The binder covers a mixed surface on the chemotaxis protein CheW: several strands, the loops beside them and the end of a helix, with hydrophobic side chains bordered by polar and acidic ones. The structures and binding effects described here all come from computation, not measurement.

Target sequence: MSGESPSTSTDLEQARYIVYRIGDESFASPLLSIKEIVDPLPYCYVPNDHSYFLGLANLRGQIIGVIDLGLRFGMASSVTADAGVLLIFEEDGASLGALVSAVESAITVDPAEIRSEHAVPSNVPEEAYTGVVLYEERILPVVSLIELMHDGPKESNIA

Starting binder: MRREEELEEFKESLEKLKKFLEEEGVEVKTFKIEVKGDELEVDLSPKVSFGELINYLKRFFRR

Here is the predicted structure of the unmutated complex.
């Protein structure tokens, strides 16, 4: 039935995003970049130079890295007041769990509601910031999770 | 009891990773598994950045 073009008339006029919260702030990421969403896993602390890298966890026998997305953004920890949720994403066989405060929803957005050239103030690291999504009177910064799989800018001047 | 089995699986996975890192030439000065309730702590003393560790994980799991 829907065997028409990959880029023209079928489901490509709308995009799917996962909306999540860190503290009182909300963010969006492409749903296709999420491998799965799980409850927080016990993690093993690994001494390192980045406060946001919490350590390693075991997801069904696979060792994954765990980052606190709040700390990665220069905010308070994602789990200061919340139990948290892990957004699992993967590149080249390695998986990383991004710890956020909560997942709010998955949304479908018209391309016109996606503004890649807007410079809206946000805590998202510049290299991971890809624009905003306009959704139900909200402006949601869009985060590229894959860009978080390498060292970020120096954070020694954060606090 | 079930948490004990999950902890043992985690420890086994961490030991495999440690062996891989040592084979790759990463100096592991200390490797302690300490339990604080439901937590483990691994004390790795390498000068390996977050990004470098992720790259090692990519290589580890591709095999």
């Amino acid at each position: 039935m829907s065997g028409e073009s990959p880029s023209t008339s079928t489901d490509l006029e709308q995009a799917r995003y996962i909306v999540y919260r860190i503290g009182d702030e909300s963010f969006a990421s492409p749903l296709l970049s999420i491998k799965e969403i799980v409850d927080p896993l016990p993690y093993c602390y690994v001494p390192n130079d980045h406060s946001y890298f919490l350590g390693l966890a075991n997801l069904r026998g696979q060792i994954i890295g765990v980052i606190d997305l709040g700390l990665r953004f220069g905010m308070a920890s994602s789990v200061t007041a919340d139990a948290g949720v892990l957004l699992i994403f993967e590149e080249d066989g390695a998986s990383l769990g991004a710890l956020v405060s909560a997942v709010e929803s998955a949304i479908t957005v018209d391309p016109a509601e996606i503004r890649s050239e807007h410079a809206v103030p946000s805590n998202v690291p510049e290299e991971a910031y890809t624009g905003v999504v306009l959704y139900e009177e909200r402006i949601l910064p869009v985060v590229s999770l894959i860009e978080l799989m390498h060292d970020g800018p120096k954070e020694s001047n954060i606090a | 009891m079930r948490r004990e089995e999950e902890l043992e699986e985690f420890k086994e996975s961490l030991e495999k990773l440690k062996k891989f890192l040592e084979e790759e030439g990463v100096e592991v000065k200390t490797f302690k598994i300490e339990v604080k309730g439901d937590e483990l702590e691994v004390d790795l003393s390498p000068k390996v950045s977050f990004g470098e560790l992720i790259n090692y994980l990519k290589r580890f799991f591709r095999r």

Every change is made in the binder, and each trial is compared with the template, the best design up to that point.

## Trial 1: position 61

What does p.Phe61Leu do in the second helix?

Prediction: Binding is essentially unchanged, and the template stays. Phenylalanine rests against target Gln62 and Ile63, while leucine touches Gln62 and Ala94. An aromatic ring appears dispensable here.

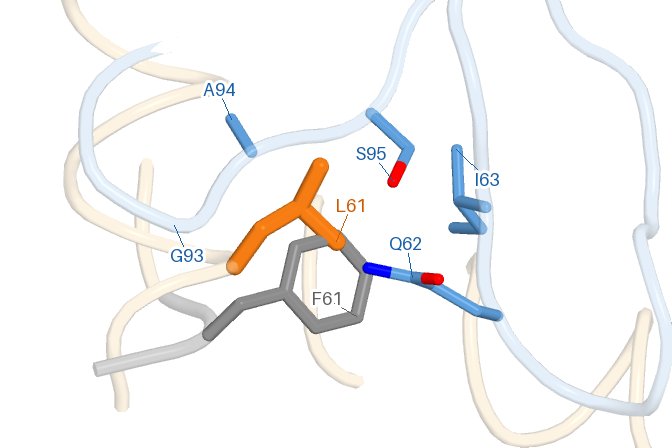
The p.Phe61Leu change, old side chain in gray and new in orange, with target Gln62, Ile63 and Ala94 in blue. Here and below, any dashes link polar atoms that lie close in one sampled model; a bond that most other predictions lack is treated as absent in the text.

## Trial 2: positions 49 and 53

How do p.Ser49Lys and p.Leu53Ile fare together?

Prediction: The effect is strongly negative, so neither is kept. In the template, loop residue Ser49 hydrogen-bonds to target Asp151, and helical Leu53 lies against target Phe53. The variant cannot be placed reliably, leaving the cause open.

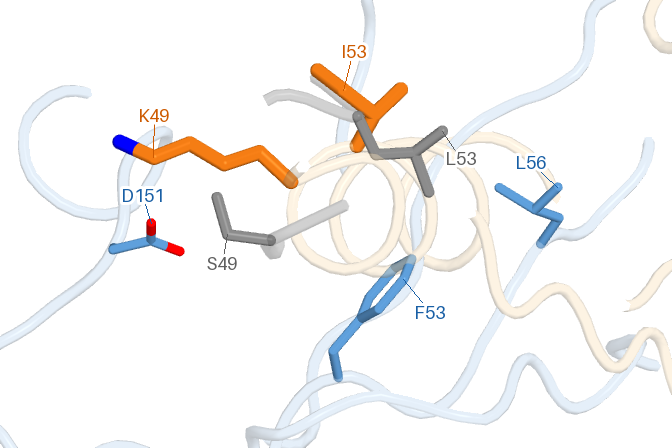
The p.Ser49Lys and p.Leu53Ile variant overlaid on the earlier pose, with target Phe53, Leu56 and Asp151.

## Trial 3: positions 42 and 61

What follows from p.Val42Leu with p.Phe61Asn?

Prediction: The pair outperforms in silico and enters the template. Binder position 42, in the second strand, loses its packing against target Cys44 but keeps its backbone hydrogen bond with Tyr45. Asn61 trades ring packing for a hydrogen bond to the target's Gly93 backbone, and binder Leu53 gains target Val46 and Leu56. Either change could be responsible.

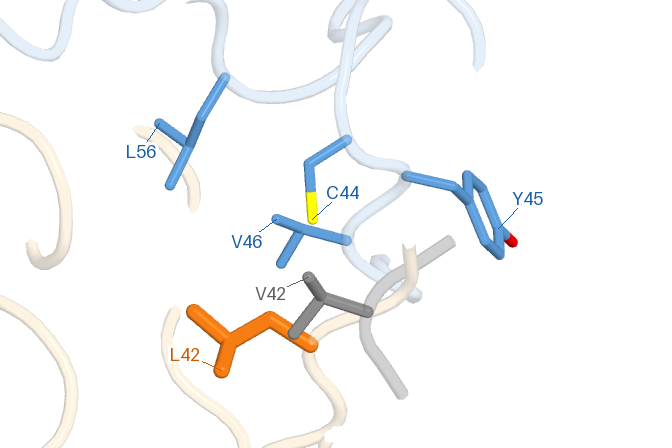
The p.Val42Leu change beside target Cys44, Tyr45 and Val46.

## Trial 4: positions 44 and 58

How does the complex respond to p.Leu44Ile and p.Lys58Arg?

Prediction: They stabilize it, and both are carried forward. In the binder's second strand, Ile44 reaches target Val46, whereas leucine has no lasting contact. Arg58, in the second helix, replaces lysine's salt bridge to target Glu91 with a hydrogen bond to that residue's backbone. Added hydrophobic contact and arginine's versatile hydrogen bonding may both contribute.

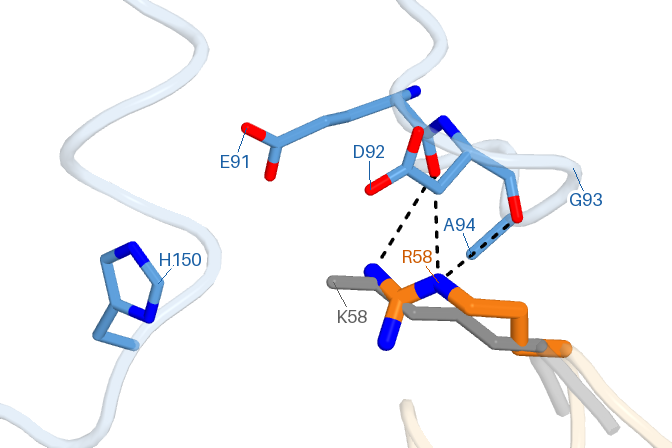
The p.Lys58Arg change with target Glu91, Asp92 and Ala94.

## Trial 5: positions 47 and 57

What is the effect of p.Lys47Glu plus p.Leu57Met?

Prediction: This is a poorer binder, and the template stands. The binder's loop loses its salt bridge to target Asp49, though Glu47 bonds to that residue's backbone. In the second helix, Met57 shifts from target Ile63 to Leu56, Ile64 and Gly65. Placing one acid near another may be costly, but the two changes are not separated.

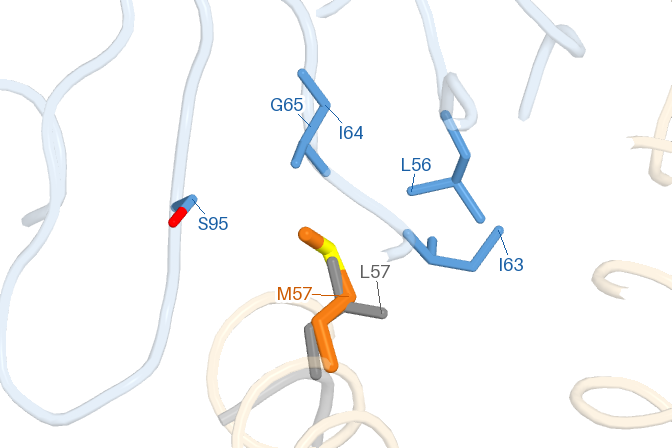
The p.Leu57Met change among target Leu56, Ile63, Ile64 and Gly65.

## Trial 6: positions 50 and 57

What happens with p.Phe50Tyr and p.Leu57Gly?

Prediction: The variant underperforms badly in silico and is dropped. Early in the second helix, Tyr50 keeps phenylalanine's contacts with target Phe53, Ile67 and Met149 and bonds to the Leu148 backbone, but loses Leu96, His150 and Asp151. Gly57 hardly reaches target Ile63. Glycine offers no side chain for packing and tends to loosen helices, so the hydroxyl need not be at fault.

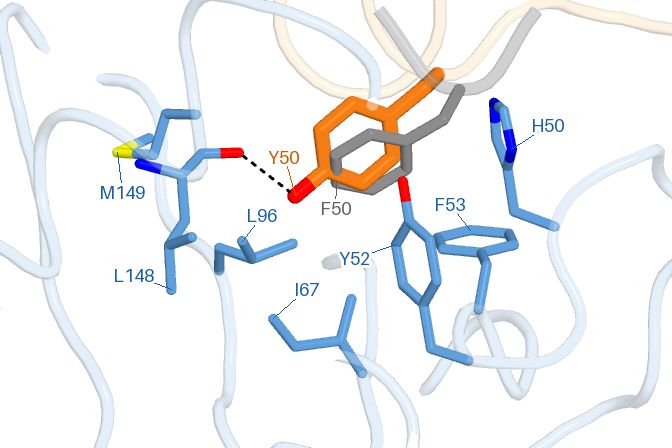
The p.Phe50Tyr change with target Phe53, Ile67, Leu148 and Met149.

## Trial 7: positions 10 and 47

Where do p.Phe10Leu and p.Lys47Pro lead?

Prediction: They strengthen binding and join the template. In the first helix, Leu10 retains target Tyr43, Cys44, Ala57 and Asn58 but releases Leu56 and Ile63, while binder Glu6 and Leu7 gain target Pro42. Binder Pro47 gives up the salt bridge to target Asp49. A reseated helix or a stiffer loop might explain the gain.

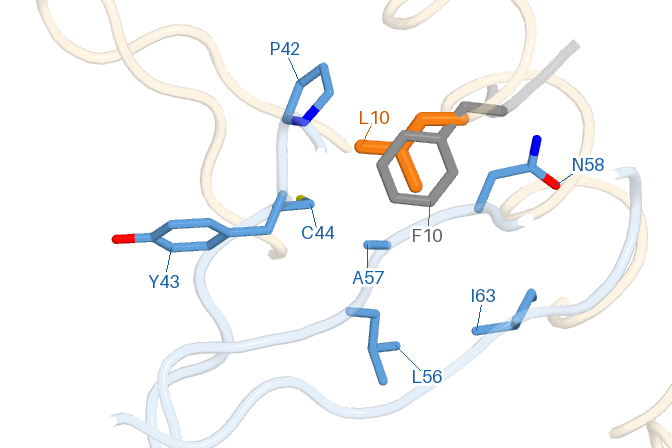
The p.Phe10Leu change with target Tyr43, Cys44, Ala57 and Asn58.

## Trial 8: positions 42 and 50

What comes of p.Leu42Trp with p.Phe50Gly?

Prediction: The complex is greatly destabilized, and the template stays. Trp42 adds target Cys44 and Leu56 to leucine's contacts. Gly50 keeps the backbone bond to target Asp49 but loses all the ring's packing, including Phe53, Leu96 and Met149. Vacating that hydrophobic patch is a plausible cause, though tryptophan's bulk could also matter.

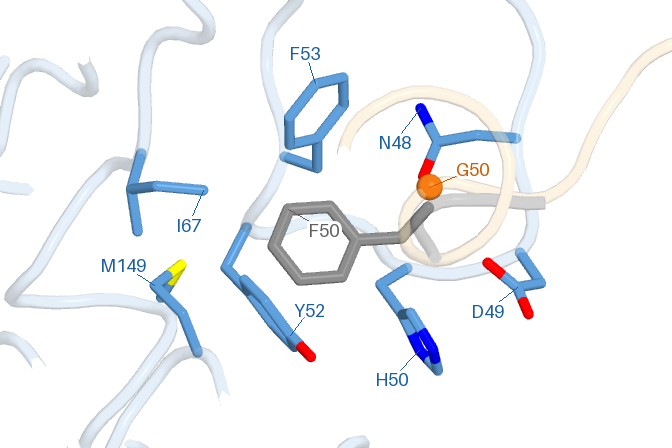
The p.Phe50Gly change near target Asp49, Phe53 and Met149.

## Trial 9: positions 13 and 48

How do p.Ser13Phe and p.Val48Leu perform?

Prediction: They make a much poorer binder and are discarded. In the first helix, Phe13 spreads onto target Leu56 and Ala57 but forfeits serine's hydrogen bond to Asn58, while binder Leu10 loses target Tyr43 and Cys44. Loop residue Leu48 forms backbone bonds with target Pro47 and Asp49, which valine only grazes. The ring may displace its own helix.

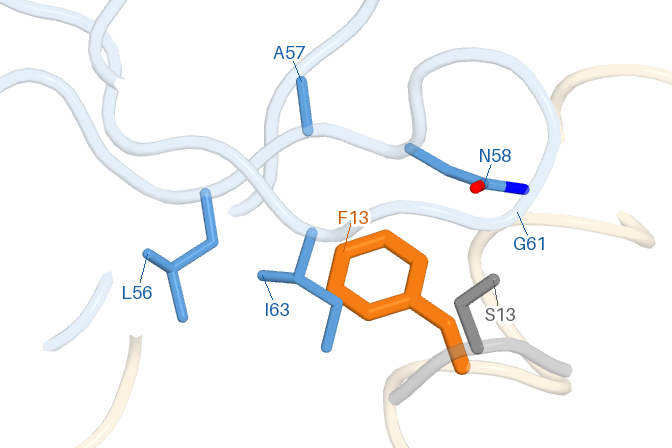
The p.Ser13Phe change against target Leu56, Ala57, Asn58 and Ile63.

## Trial 10: positions 50 and 57

What results from p.Phe50Glu and p.Leu57Gln?

Prediction: Binding weakens sharply, so neither is retained. Glu50 hydrogen-bonds to target Tyr52 but loses Leu96 and Met149, and brings its negative charge near Asp49. Gln57 bonds to the backbones of target Gly65 and Ser95 while leaving Leu56. The new bonds probably cannot repay the cost of burying polar groups.

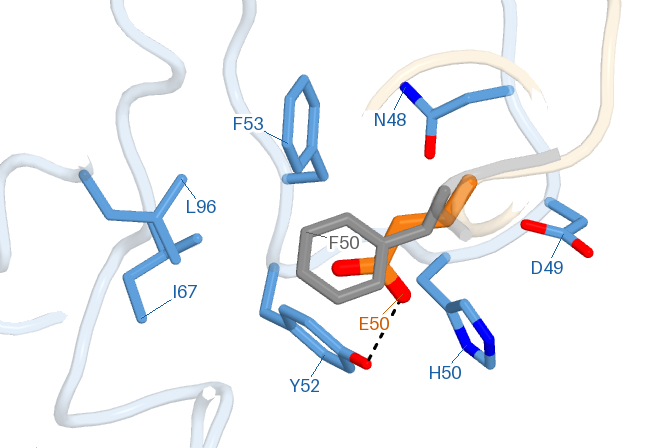
The p.Phe50Glu change with target Asp49, Tyr52 and Phe53.

## Trial 11: position 17

What does p.Leu17Ala do in the first helix?

Prediction: The effect is strongly negative, and leucine stays. Leu17 sits against target Ile63, which alanine scarcely reaches. This lone change suggests that hydrophobic bulk matters here, whether for covering the target or for supporting the binder's own fold.

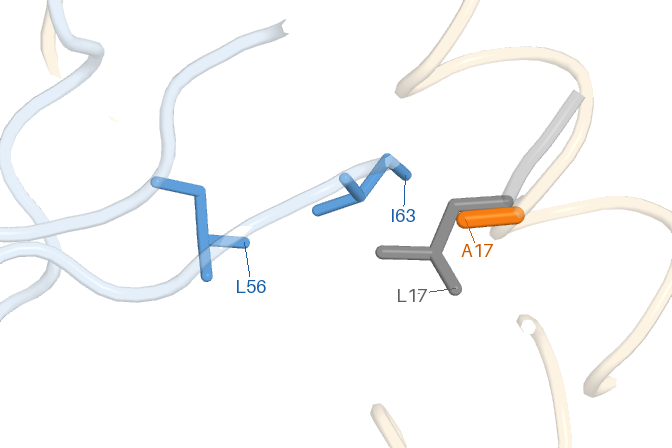
The p.Leu17Ala change beside target Leu56 and Ile63.

## Trial 12: positions 49 and 57

What about p.Ser49Asp with p.Leu57Lys?

Prediction: The pair severely underperforms in silico and is set aside. In the template, binder Ser49 brushes target Asp49, and Leu57 covers target Leu56, Ile63 and Ile64. No dependable pose emerges for the variant, so acid repulsion and a buried lysine are only possible explanations.

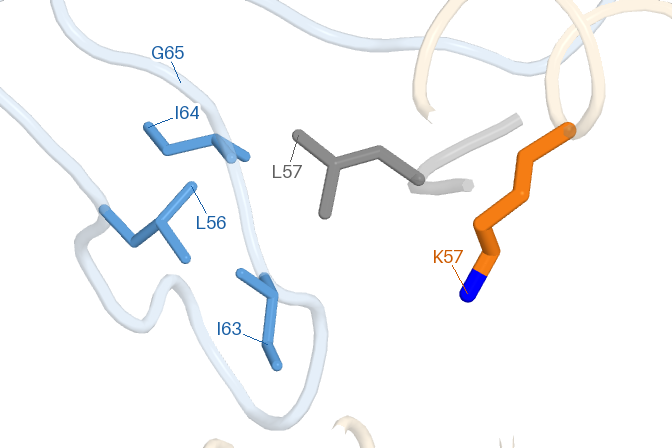
The variant carrying p.Leu57Lys overlaid on the earlier pose, with target Leu56, Ile63 and Ile64.

## Trial 13: positions 10 and 58

How does binding respond to p.Leu10Phe and p.Arg58Tyr?

Prediction: It weakens, and the template holds. Phe10 swaps target Tyr43 for Leu56, and binder Glu6 and Leu7 lose target Pro42. Tyr58 bonds to the target's Asp92 backbone but removes a positive charge from an acidic loop. Either the shifted helix contacts or the lost charge could account for this.

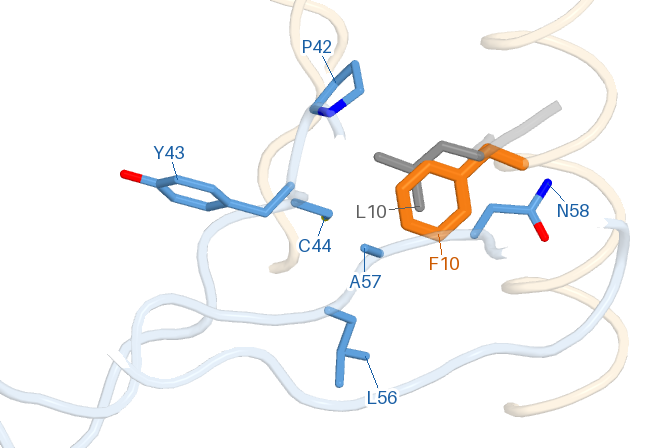
The p.Leu10Phe change with target Tyr43, Cys44 and Leu56.

## Trial 14: position 53

What is the effect of p.Leu53Phe?

Prediction: It destabilizes the complex and is not adopted. Leucine touches target Phe53, and the new ring reaches Val46 and Leu56 as well. These extra contacts do not explain the decline; the site may simply fit leucine's shape better.

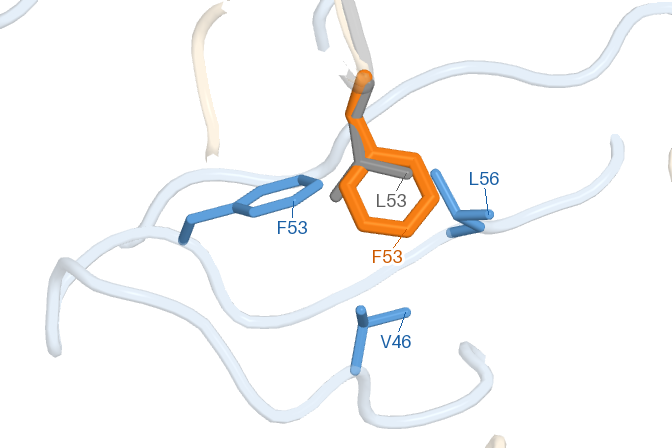
The p.Leu53Phe change among target Val46, Phe53 and Leu56.

## Trial 15: positions 42 and 57

How do p.Leu42Val and p.Leu57Tyr fare?

Prediction: The result is a far poorer binder, leaving the template as it is. Val42 loses the backbone bond with target Tyr45 and the packing on Val46. Tyr57 exchanges target Ile64 for Ala94. Valine makes that same backbone bond in the starting design, so its loss may reflect the combination.

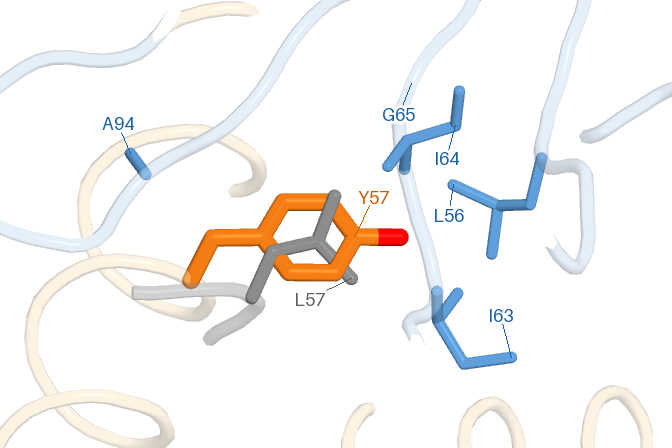
The p.Leu57Tyr change with target Leu56, Ile63, Ile64 and Ala94.

## Trial 16: positions 3 and 50

What follows from p.Arg3Ile with p.Phe50Asn?

Prediction: Binding weakens greatly, and both are dropped. Binder position 3, early in the first helix, makes no consistent contact with either side chain. Of phenylalanine's many target partners, Asn50 keeps only Phe53, making the missing ring the likelier cause.

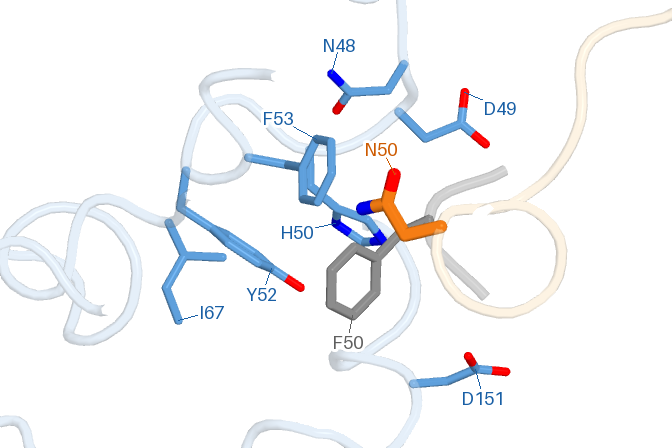
The p.Phe50Asn change near target Asp49, His50 and Phe53.

## Trial 17: position 57

What does p.Leu57Phe do?

Prediction: The effect is about neutral, so leucine remains. The ring leaves target Ile63, keeps Leu56 and Ile64, and adds Phe53, Gly65, Ala94 and Leu96. This site seems to have room for a larger hydrophobic group without rewarding it.

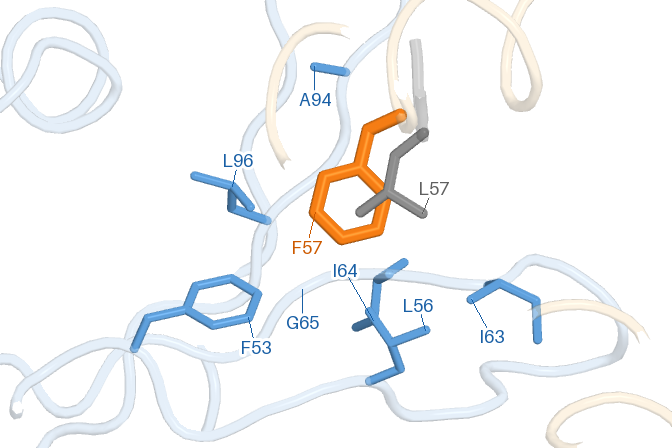
The p.Leu57Phe change with target Phe53, Leu56, Ile64 and Leu96.

## Trial 18: position 9

How does p.Glu9Gln perform in the first helix?

Prediction: It outperforms in silico and becomes part of the template. Glu9 only skims target Asn58, whereas Gln9 hydrogen-bonds to it. Binder Glu6 also engages Asn58, leaving target Pro42. A neutral amide can both donate and accept hydrogen bonds, which may suit it to asparagine.

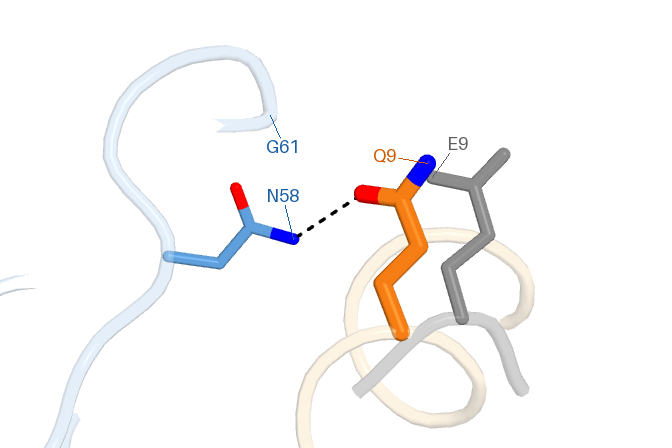
The p.Glu9Gln change, with the old binder overlaid on the new pose, beside target Asn58 and Gly61.

## What does CheW want from a binder?

The best design is a far better predicted binder than the start, with a confidently modelled interface. It carries p.Glu9Gln, p.Phe10Leu, p.Val42Leu, p.Leu44Ile, p.Lys47Pro, p.Lys58Arg and p.Phe61Asn.

Final binder: MRREEELEQLKESLEKLKKFLEEEGVEVKTFKIEVKGDELELDISPPVSFGELINYLRRFNRR

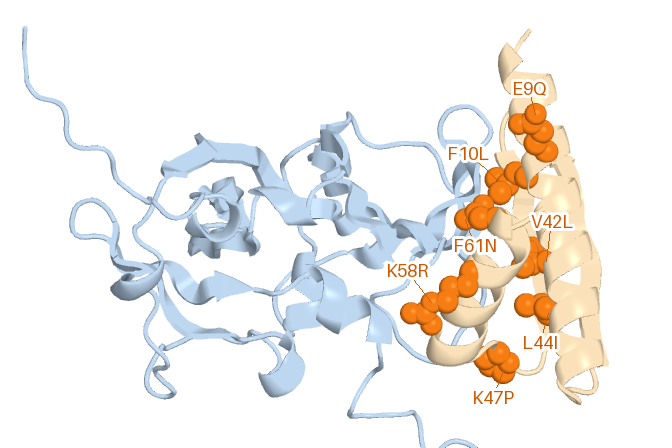
The whole final complex, target in pale blue and binder in pale orange, with side chains that differ from the start as orange spheres.

The predictions favor a hydrophobic center. Binder Phe50 covers target Tyr52, Phe53 and Met149; Leu53 meets target Phe53; and leucine at 57, or about equally phenylalanine, lies over target Ile64. Binder Leu10 covers target Cys44 and Leu56, Leu17 needs its bulk, and Leu42 and Ile44 rest along target Val46 and Pro47.

Around this center they favor polar partners: binder Gln9 for target Asn58, Arg58 for the acidic Glu91 and Asp92, and Asn61 for exposed target backbone. Apart from Gln9, the retained changes arrive in pairs, so their individual worth is uncertain.

The predictions argue against shrinking binder position 17 or placing phenylalanine at 53. On the evidence of paired changes, they also disfavor glycine or polar groups at 50 and 57, charge at 49, and a large ring at 13.